Mutations in a minibinder against a Rhodobacterales phosphatase domain protein

The target is a phosphotyrosine protein phosphatase I domain-containing protein from Rhodobacterales.

Target sequence: MAPMGFHNPNNDAILPPMRVLFVCTANKLRSPTAEDVFRDFPGIEAVSAGTDSVAPNPLTQELVGSADLIFAMETHHRERIRKKYKQRPTDNRIITLYIPDEYERGDPELIALLKDKVEPRLTSILSAS

Starting binder sequence: QNLPPLSPEEEREAEELYRDPEFRRELAEMFGQPLSYEQFYREYAHARRNGYEELMDFFRRMLRRIRERERQQ

All structures and binding outcomes here are computed predictions, not measurements.

1. Is the Q33K+E43D mutant going to bind the target worse than the starting design? Yes, it is predicted to bind worse. In the starting binder, Gln33 hydrogen-bonds to the backbone of target Thr96, while Glu43, in helix 3, packs against and hydrogen-bonds to target Thr75 and Tyr98. The mutant cannot be placed reliably on the target. Aspartate may be too short to reach glutamate's partners, but either mutation could be responsible.

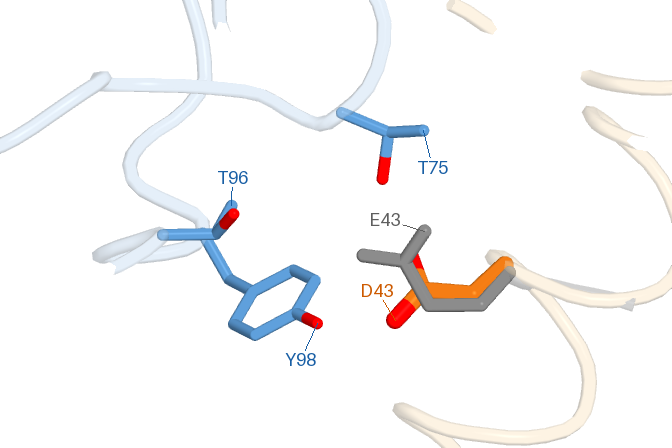
E43D laid onto the earlier pose, with the old side chain gray, the new one orange, and target Thr75, Thr96 and Tyr98 blue. In every panel, a dashed line is a polar contact in that particular model; the description keeps to bonds found in a majority of the models.

2. Is G32Y+L35F a good idea or a bad idea for binding? A bad idea, as predicted binding drops. Both positions lie in a binder loop, where the Gly32 backbone hydrogen-bonds to target Arg121 and Leu35 rests against target Tyr98. No dependable complex emerges for the mutant. Two new aromatic rings may crowd the loop, though their effects cannot be separated here.

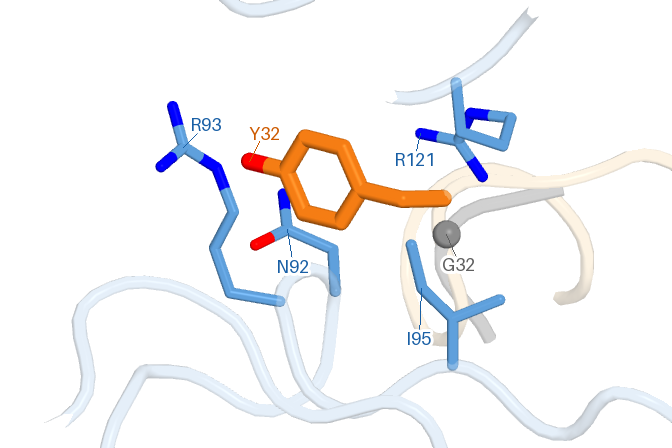
G32Y laid onto the earlier pose, near target Asn92, Arg93, Ile95 and Arg121.

3. Following R42H, how does the binder compare with the running best, still the starting design? It is predicted to bind far better. Arg42, in binder helix 3, only grazes target Tyr98, whereas His42 packs against that ring and hydrogen-bonds to target Thr75. A compact, polar ring seems to fit this spot better than a long, charged chain. The gain comes even though binder Glu54 now lies near the like charge of target Asp91. R42H is carried forward.

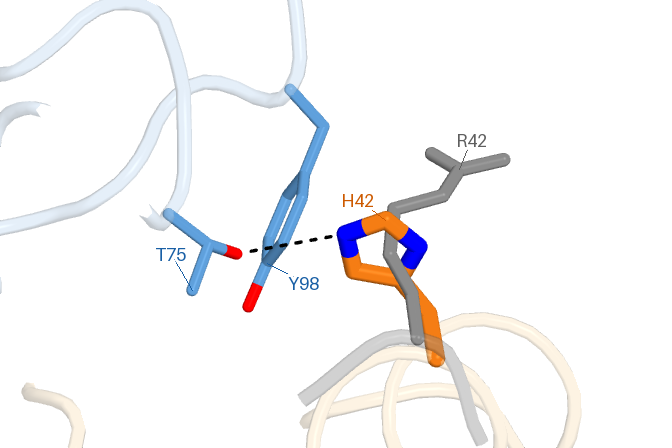
R42H with target Thr75 and Tyr98.

4. What would you expect Q1R+E29M to do to the strength of binding, if anything? Probably nothing, according to the prediction. Binder residue 1 has no lasting contact with the target as either glutamine or arginine, and residue 29, in helix 2, just brushes target Asn92 before and after. Both seem peripheral, and neither mutation is kept.

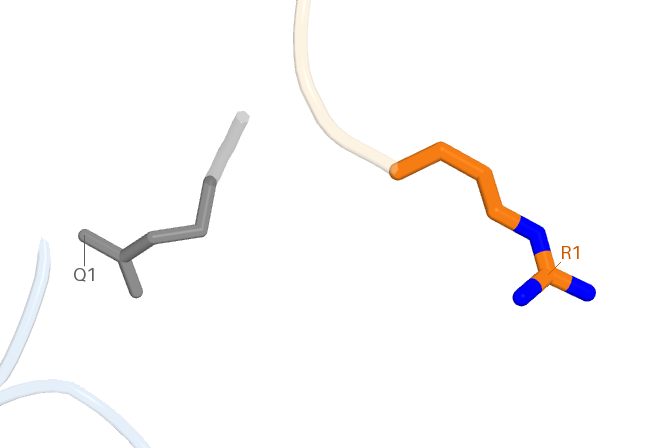
Q1R, with the old binder laid onto the new pose and no target residue close enough to draw.

5. What is the expected outcome of E43I+L55E relative to the running best? Binding is likely to be greatly impaired. In the running best, Glu43 forms a salt bridge with target Arg78 besides its bonds to Thr75 and Tyr98, and binder Leu55, in helix 4, lightly touches target Arg78 and Glu79. The mutant's placement is uncertain. Isoleucine cannot make those polar contacts, and a glutamate at 55 might repel target Glu79, so both could contribute.

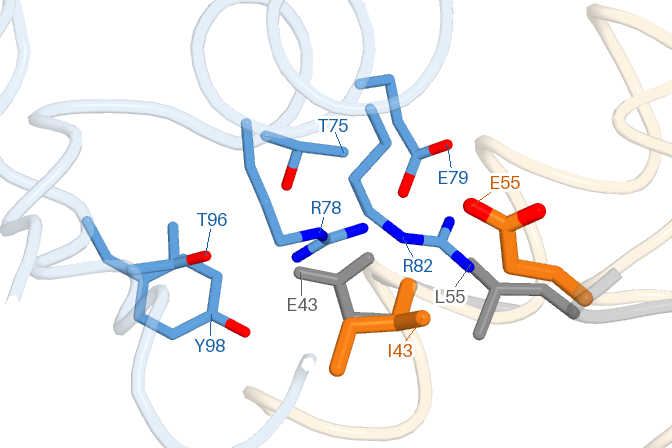
E43I+L55E laid onto the earlier pose, with target Thr75, Arg78, Glu79 and Tyr98 among the residues drawn.

6. Is the Q33Y mutant going to bind the target worse? Yes, far worse in the prediction. In the binder loop, Gln33 packs against target Ile95 and hydrogen-bonds to the backbone of target Thr96. Tyrosine does both and also leans on target Arg121, but binder Leu35 loses its packing against target Tyr98. The larger ring may shift the loop, gaining one contact at the cost of a more useful one.

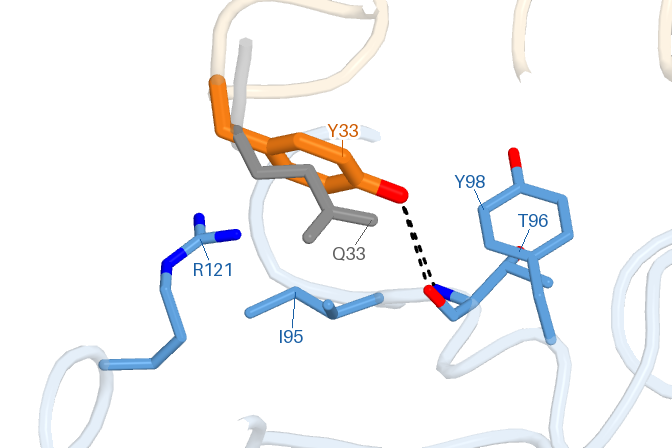
Q33Y with target Ile95, Thr96, Tyr98 and Arg121.

7. Is M30S+E54Y a good idea or a bad one? Neither, really: predicted binding holds steady. Binder Met30, in helix 2, skims target Asp91 and Asn92, while Ser30 makes a backbone hydrogen bond to target Arg78. In helix 4, Tyr54 packs against target Arg82, giving up glutamate's salt bridge to it but also removing the like charge near Asp91. Elsewhere, binder Tyr52 gains packing with target Thr75 and His76, and binder Leu55 with target Glu79. Binder Glu43 loses its bridge to target Arg78, and binder His46 its packing with target Thr75. Gains and losses may cancel, and the pair is not kept.

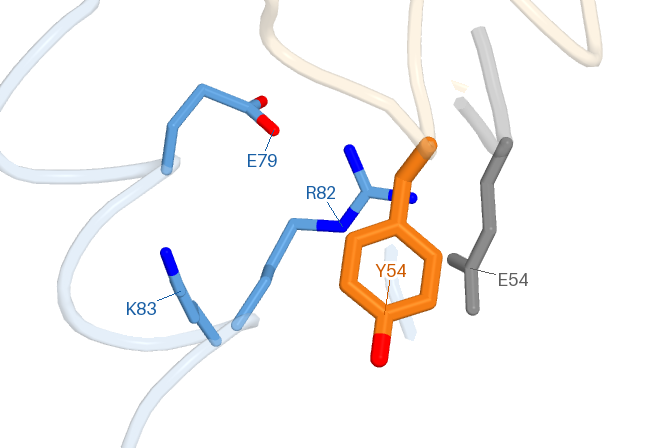
E54Y with target Glu79, Arg82 and Lys83.

8. Following Q39D, how does the binder compare with the running best? Its modelled binding is much weaker. Binder residue 39, in helix 3, lies against target Tyr98 as either glutamine or aspartate, so the contacts do not explain the drop. One possibility is that a short, charged side chain is costly to shield from water beside an aromatic ring.

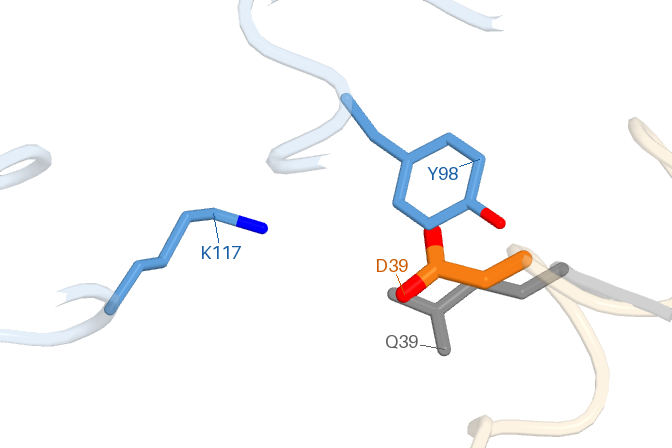
Q39D with target Tyr98 and Lys117.

9. What would you expect E54K to do to binding? It is predicted to weaken it greatly. Binder Glu54 forms a salt bridge with target Arg82 while sitting near target Asp91, and with lysine no trustworthy arrangement of the two proteins is found. Since the mutant containing E54Y loses the same bridge without an overall penalty, the likelier problem is a positive charge facing Arg82.

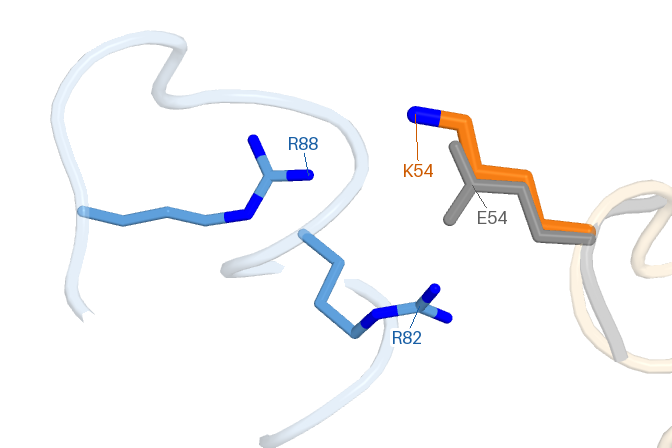
E54K laid onto the earlier pose, near target Arg82 and Arg88.

10. What is the expected outcome of F31S+L55W relative to the running best? Binding is likely to be severely impaired. Phe31, in binder helix 2, packs against target Arg78, whereas binder Leu55 makes only glancing contact with target Arg78 and Glu79. The mutant has no clear binding position. Serine removes a ring well suited to lying against arginine, and tryptophan adds bulk, but this pair alone cannot show which matters.

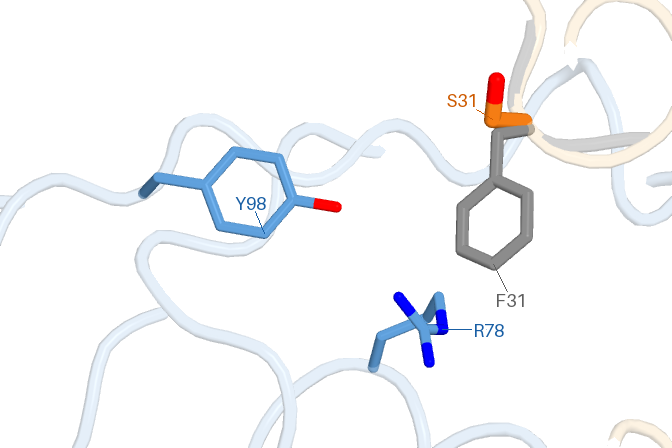
F31S laid onto the earlier pose, near target Arg78 and Tyr98.

11. Is the G32L mutant going to bind the target worse? Yes, computed binding is far worse. Binder Gly32 reaches target Arg121 through a backbone hydrogen bond, and the leucine mutant cannot be positioned with any certainty. Glycine fits tight spaces and allows backbone turns that other residues resist. Either property could explain this result and would also fit the loss with G32Y+L35F.

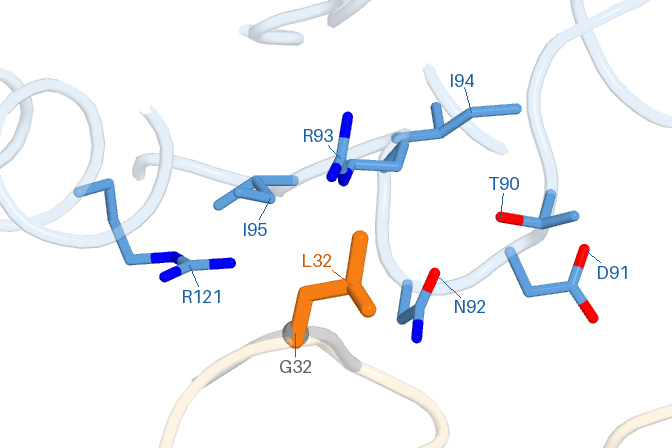
G32L laid onto the earlier pose, near target Thr90 through Ile95 and Arg121.

12. Is F31R a good idea or a bad idea for binding? A bad idea, since predicted affinity falls steeply. Binder Phe31 lies against target Arg78, and with arginine in its place no convincing complex appears. An aromatic face can attract a positively charged group, whereas a second arginine would probably repel it.

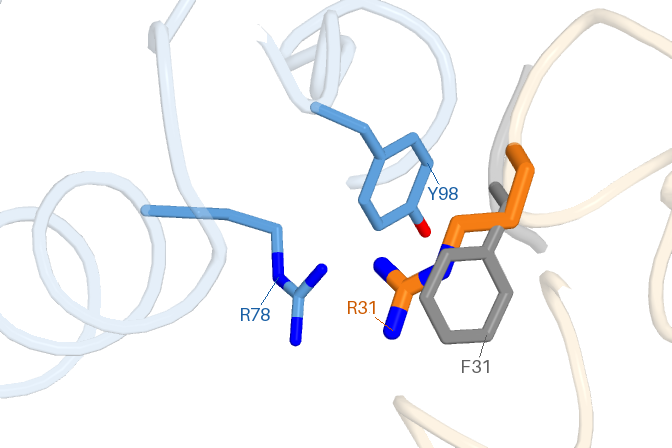
F31R laid onto the earlier pose, near target Arg78 and Tyr98.

13. Following Q1I+Y41R, how does the binder compare with the running best? It is predicted to bind better. Neither residue 1, at the binder's tip, nor residue 41, in helix 3, touches the target consistently before or after. The contacts therefore leave the gain unexplained, and neither mutation can take the credit alone. Both join R42H in the running best.

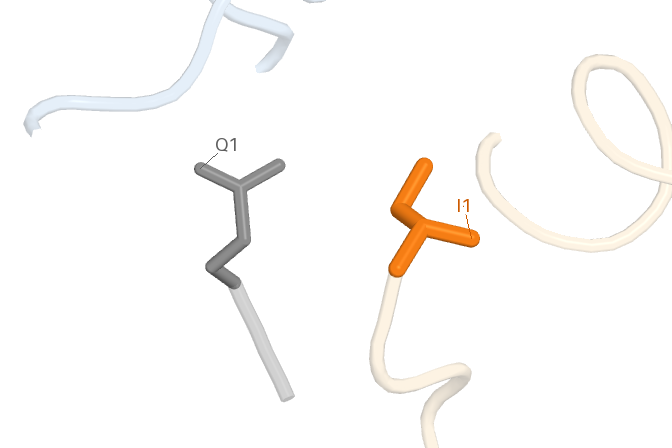
Q1I, with the old binder laid onto the new pose and no target residue near enough to show.

14. What would you expect M30W+L55K to do to binding? The prediction is a large weakening. Binder residue 30 keeps its backbone hydrogen bond to target Arg78. Binder Leu55 only grazes target Glu79, while Lys55 forms a salt bridge with it but also comes close to the positive Arg78. That repulsion, the bulk of tryptophan, or both may outweigh the new bridge.

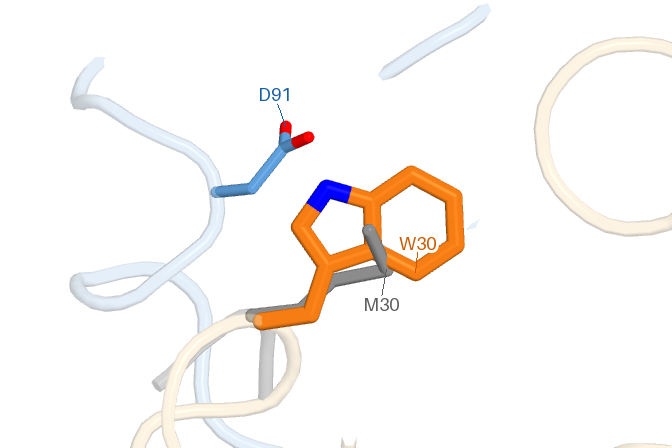
M30W with target Asp91.

15. What is the expected outcome of L35I+Q39H relative to the running best? Binding is likely to be much poorer. Binder Leu35 and Gln39 both pack against target Tyr98, and the mutant's modelled complex is too uncertain to read contacts from. Isoleucine branches closer to the backbone than leucine, and histidine is stiffer than glutamine, so either could spoil the fit around that ring.

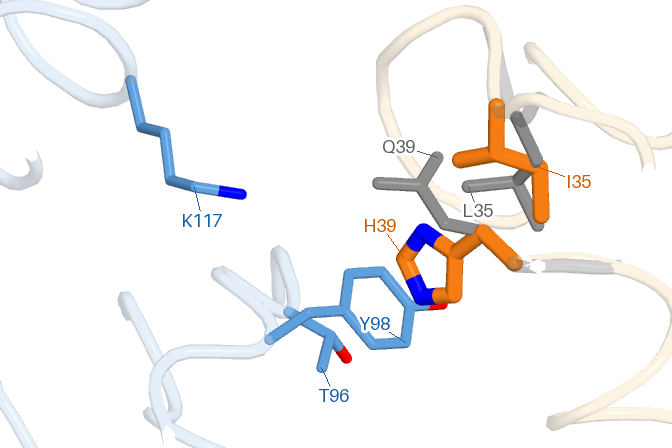
L35I+Q39H laid onto the earlier pose, near target Thr96, Tyr98 and Lys117.

16. Is the M30T mutant going to bind the target worse? No, it is predicted to bind about equally. Binder Thr30 makes the same hydrogen bond to target Arg78 as Met30. That bond comes from the binder's backbone, which probably explains why a smaller side chain serves as well. The running best is unchanged.

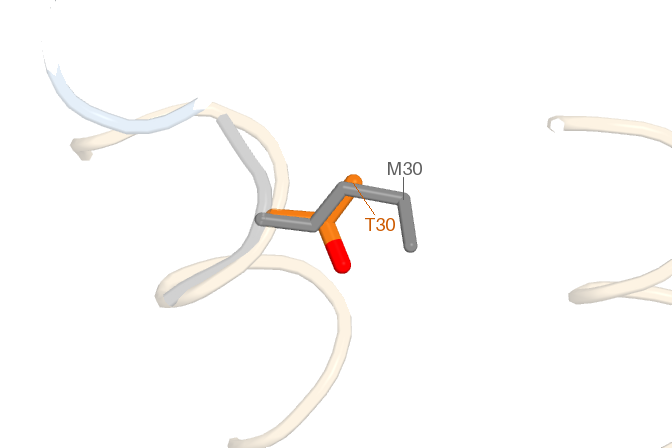
M30T, with no target residue close enough to draw.

17. Is F31S on its own a good idea or a bad one? A bad one, with a large drop in predicted binding. The binder loses the ring that rests against target Arg78, and no reliable placement remains. Removing that ring thus appears sufficient to explain the result of F31S+L55W, leaving the effect of L55W unknown.

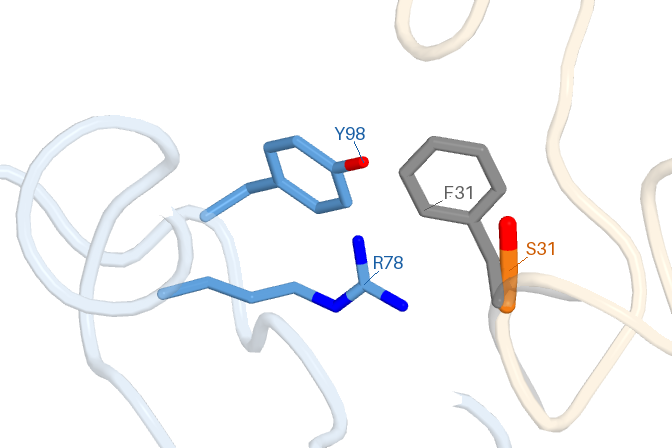
F31S laid onto the earlier pose, beside target Arg78 and Tyr98.

18. Following M30T+Y52D, how does the binder compare with the running best? It is predicted to bind better. Binder Thr30 retains the backbone bond to target Arg78. In the binder loop before helix 4, Tyr52 packs against target Glu79, whereas Asp52 forms a salt bridge with target Arg82 despite lying near Glu79's like charge. Binder His46 gains packing and a hydrogen bond with target Glu79, and binder His42 shifts its packing from target Tyr98 to Thr75. Because M30T alone changes little, Y52D probably drives the gain. Both mutations are kept.

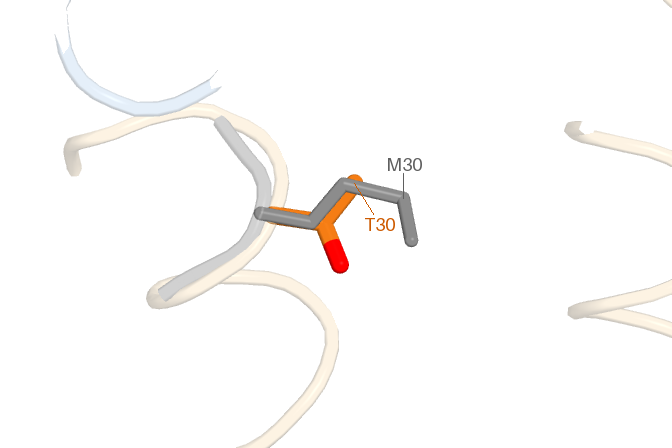
M30T, with no target residue near enough to show.

The best design overall carries Q1I+M30T+Y41R+R42H+Y52D. It is predicted to bind far better than the starting design, and its interface is modelled with confidence.

Final binder sequence: INLPPLSPEEEREAEELYRDPEFRRELAETFGQPLSYEQFRHEYAHARRNGDEELMDFFRRMLRRIRERERQQ

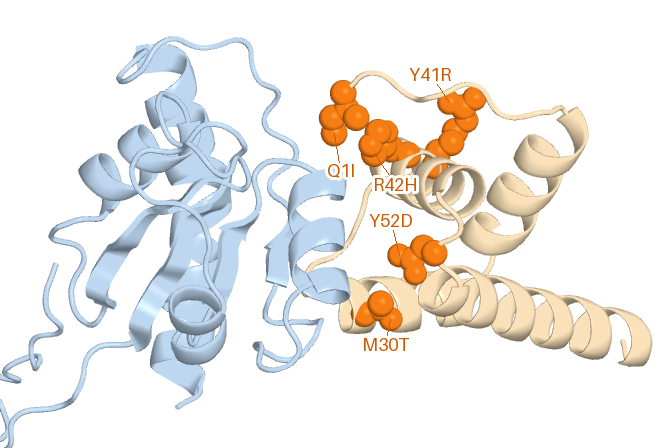
The whole final complex, with the target pale blue, the binder pale orange and the side chains that differ from the start as orange spheres.

Against this target, the predictions favor a binder that keeps aromatic Phe31 against target Arg78, Gly32 with its backbone bonded to target Arg121, and Gln33 along target Ile95 and Thr96. Binder position 30 works through its backbone and accepts methionine or threonine. Around target Tyr98 and Thr75, they favor binder Leu35 and neutral Gln39 for packing, with His42 and Glu43 for hydrogen bonds, and His46 reaching on to target Glu79. Facing target Arg82, they favor acidic side chains at binder positions 52 and 54. Binder Ile1 and Arg41 are favored as a pair, for no evident reason.

The predictions argue against serine or arginine at binder position 31, added bulk at 32 or 33, aspartate at 39 and a positive charge at 54. Replacing binder Leu35, Glu43 or Leu55 also looks risky, although that evidence comes only from paired mutations.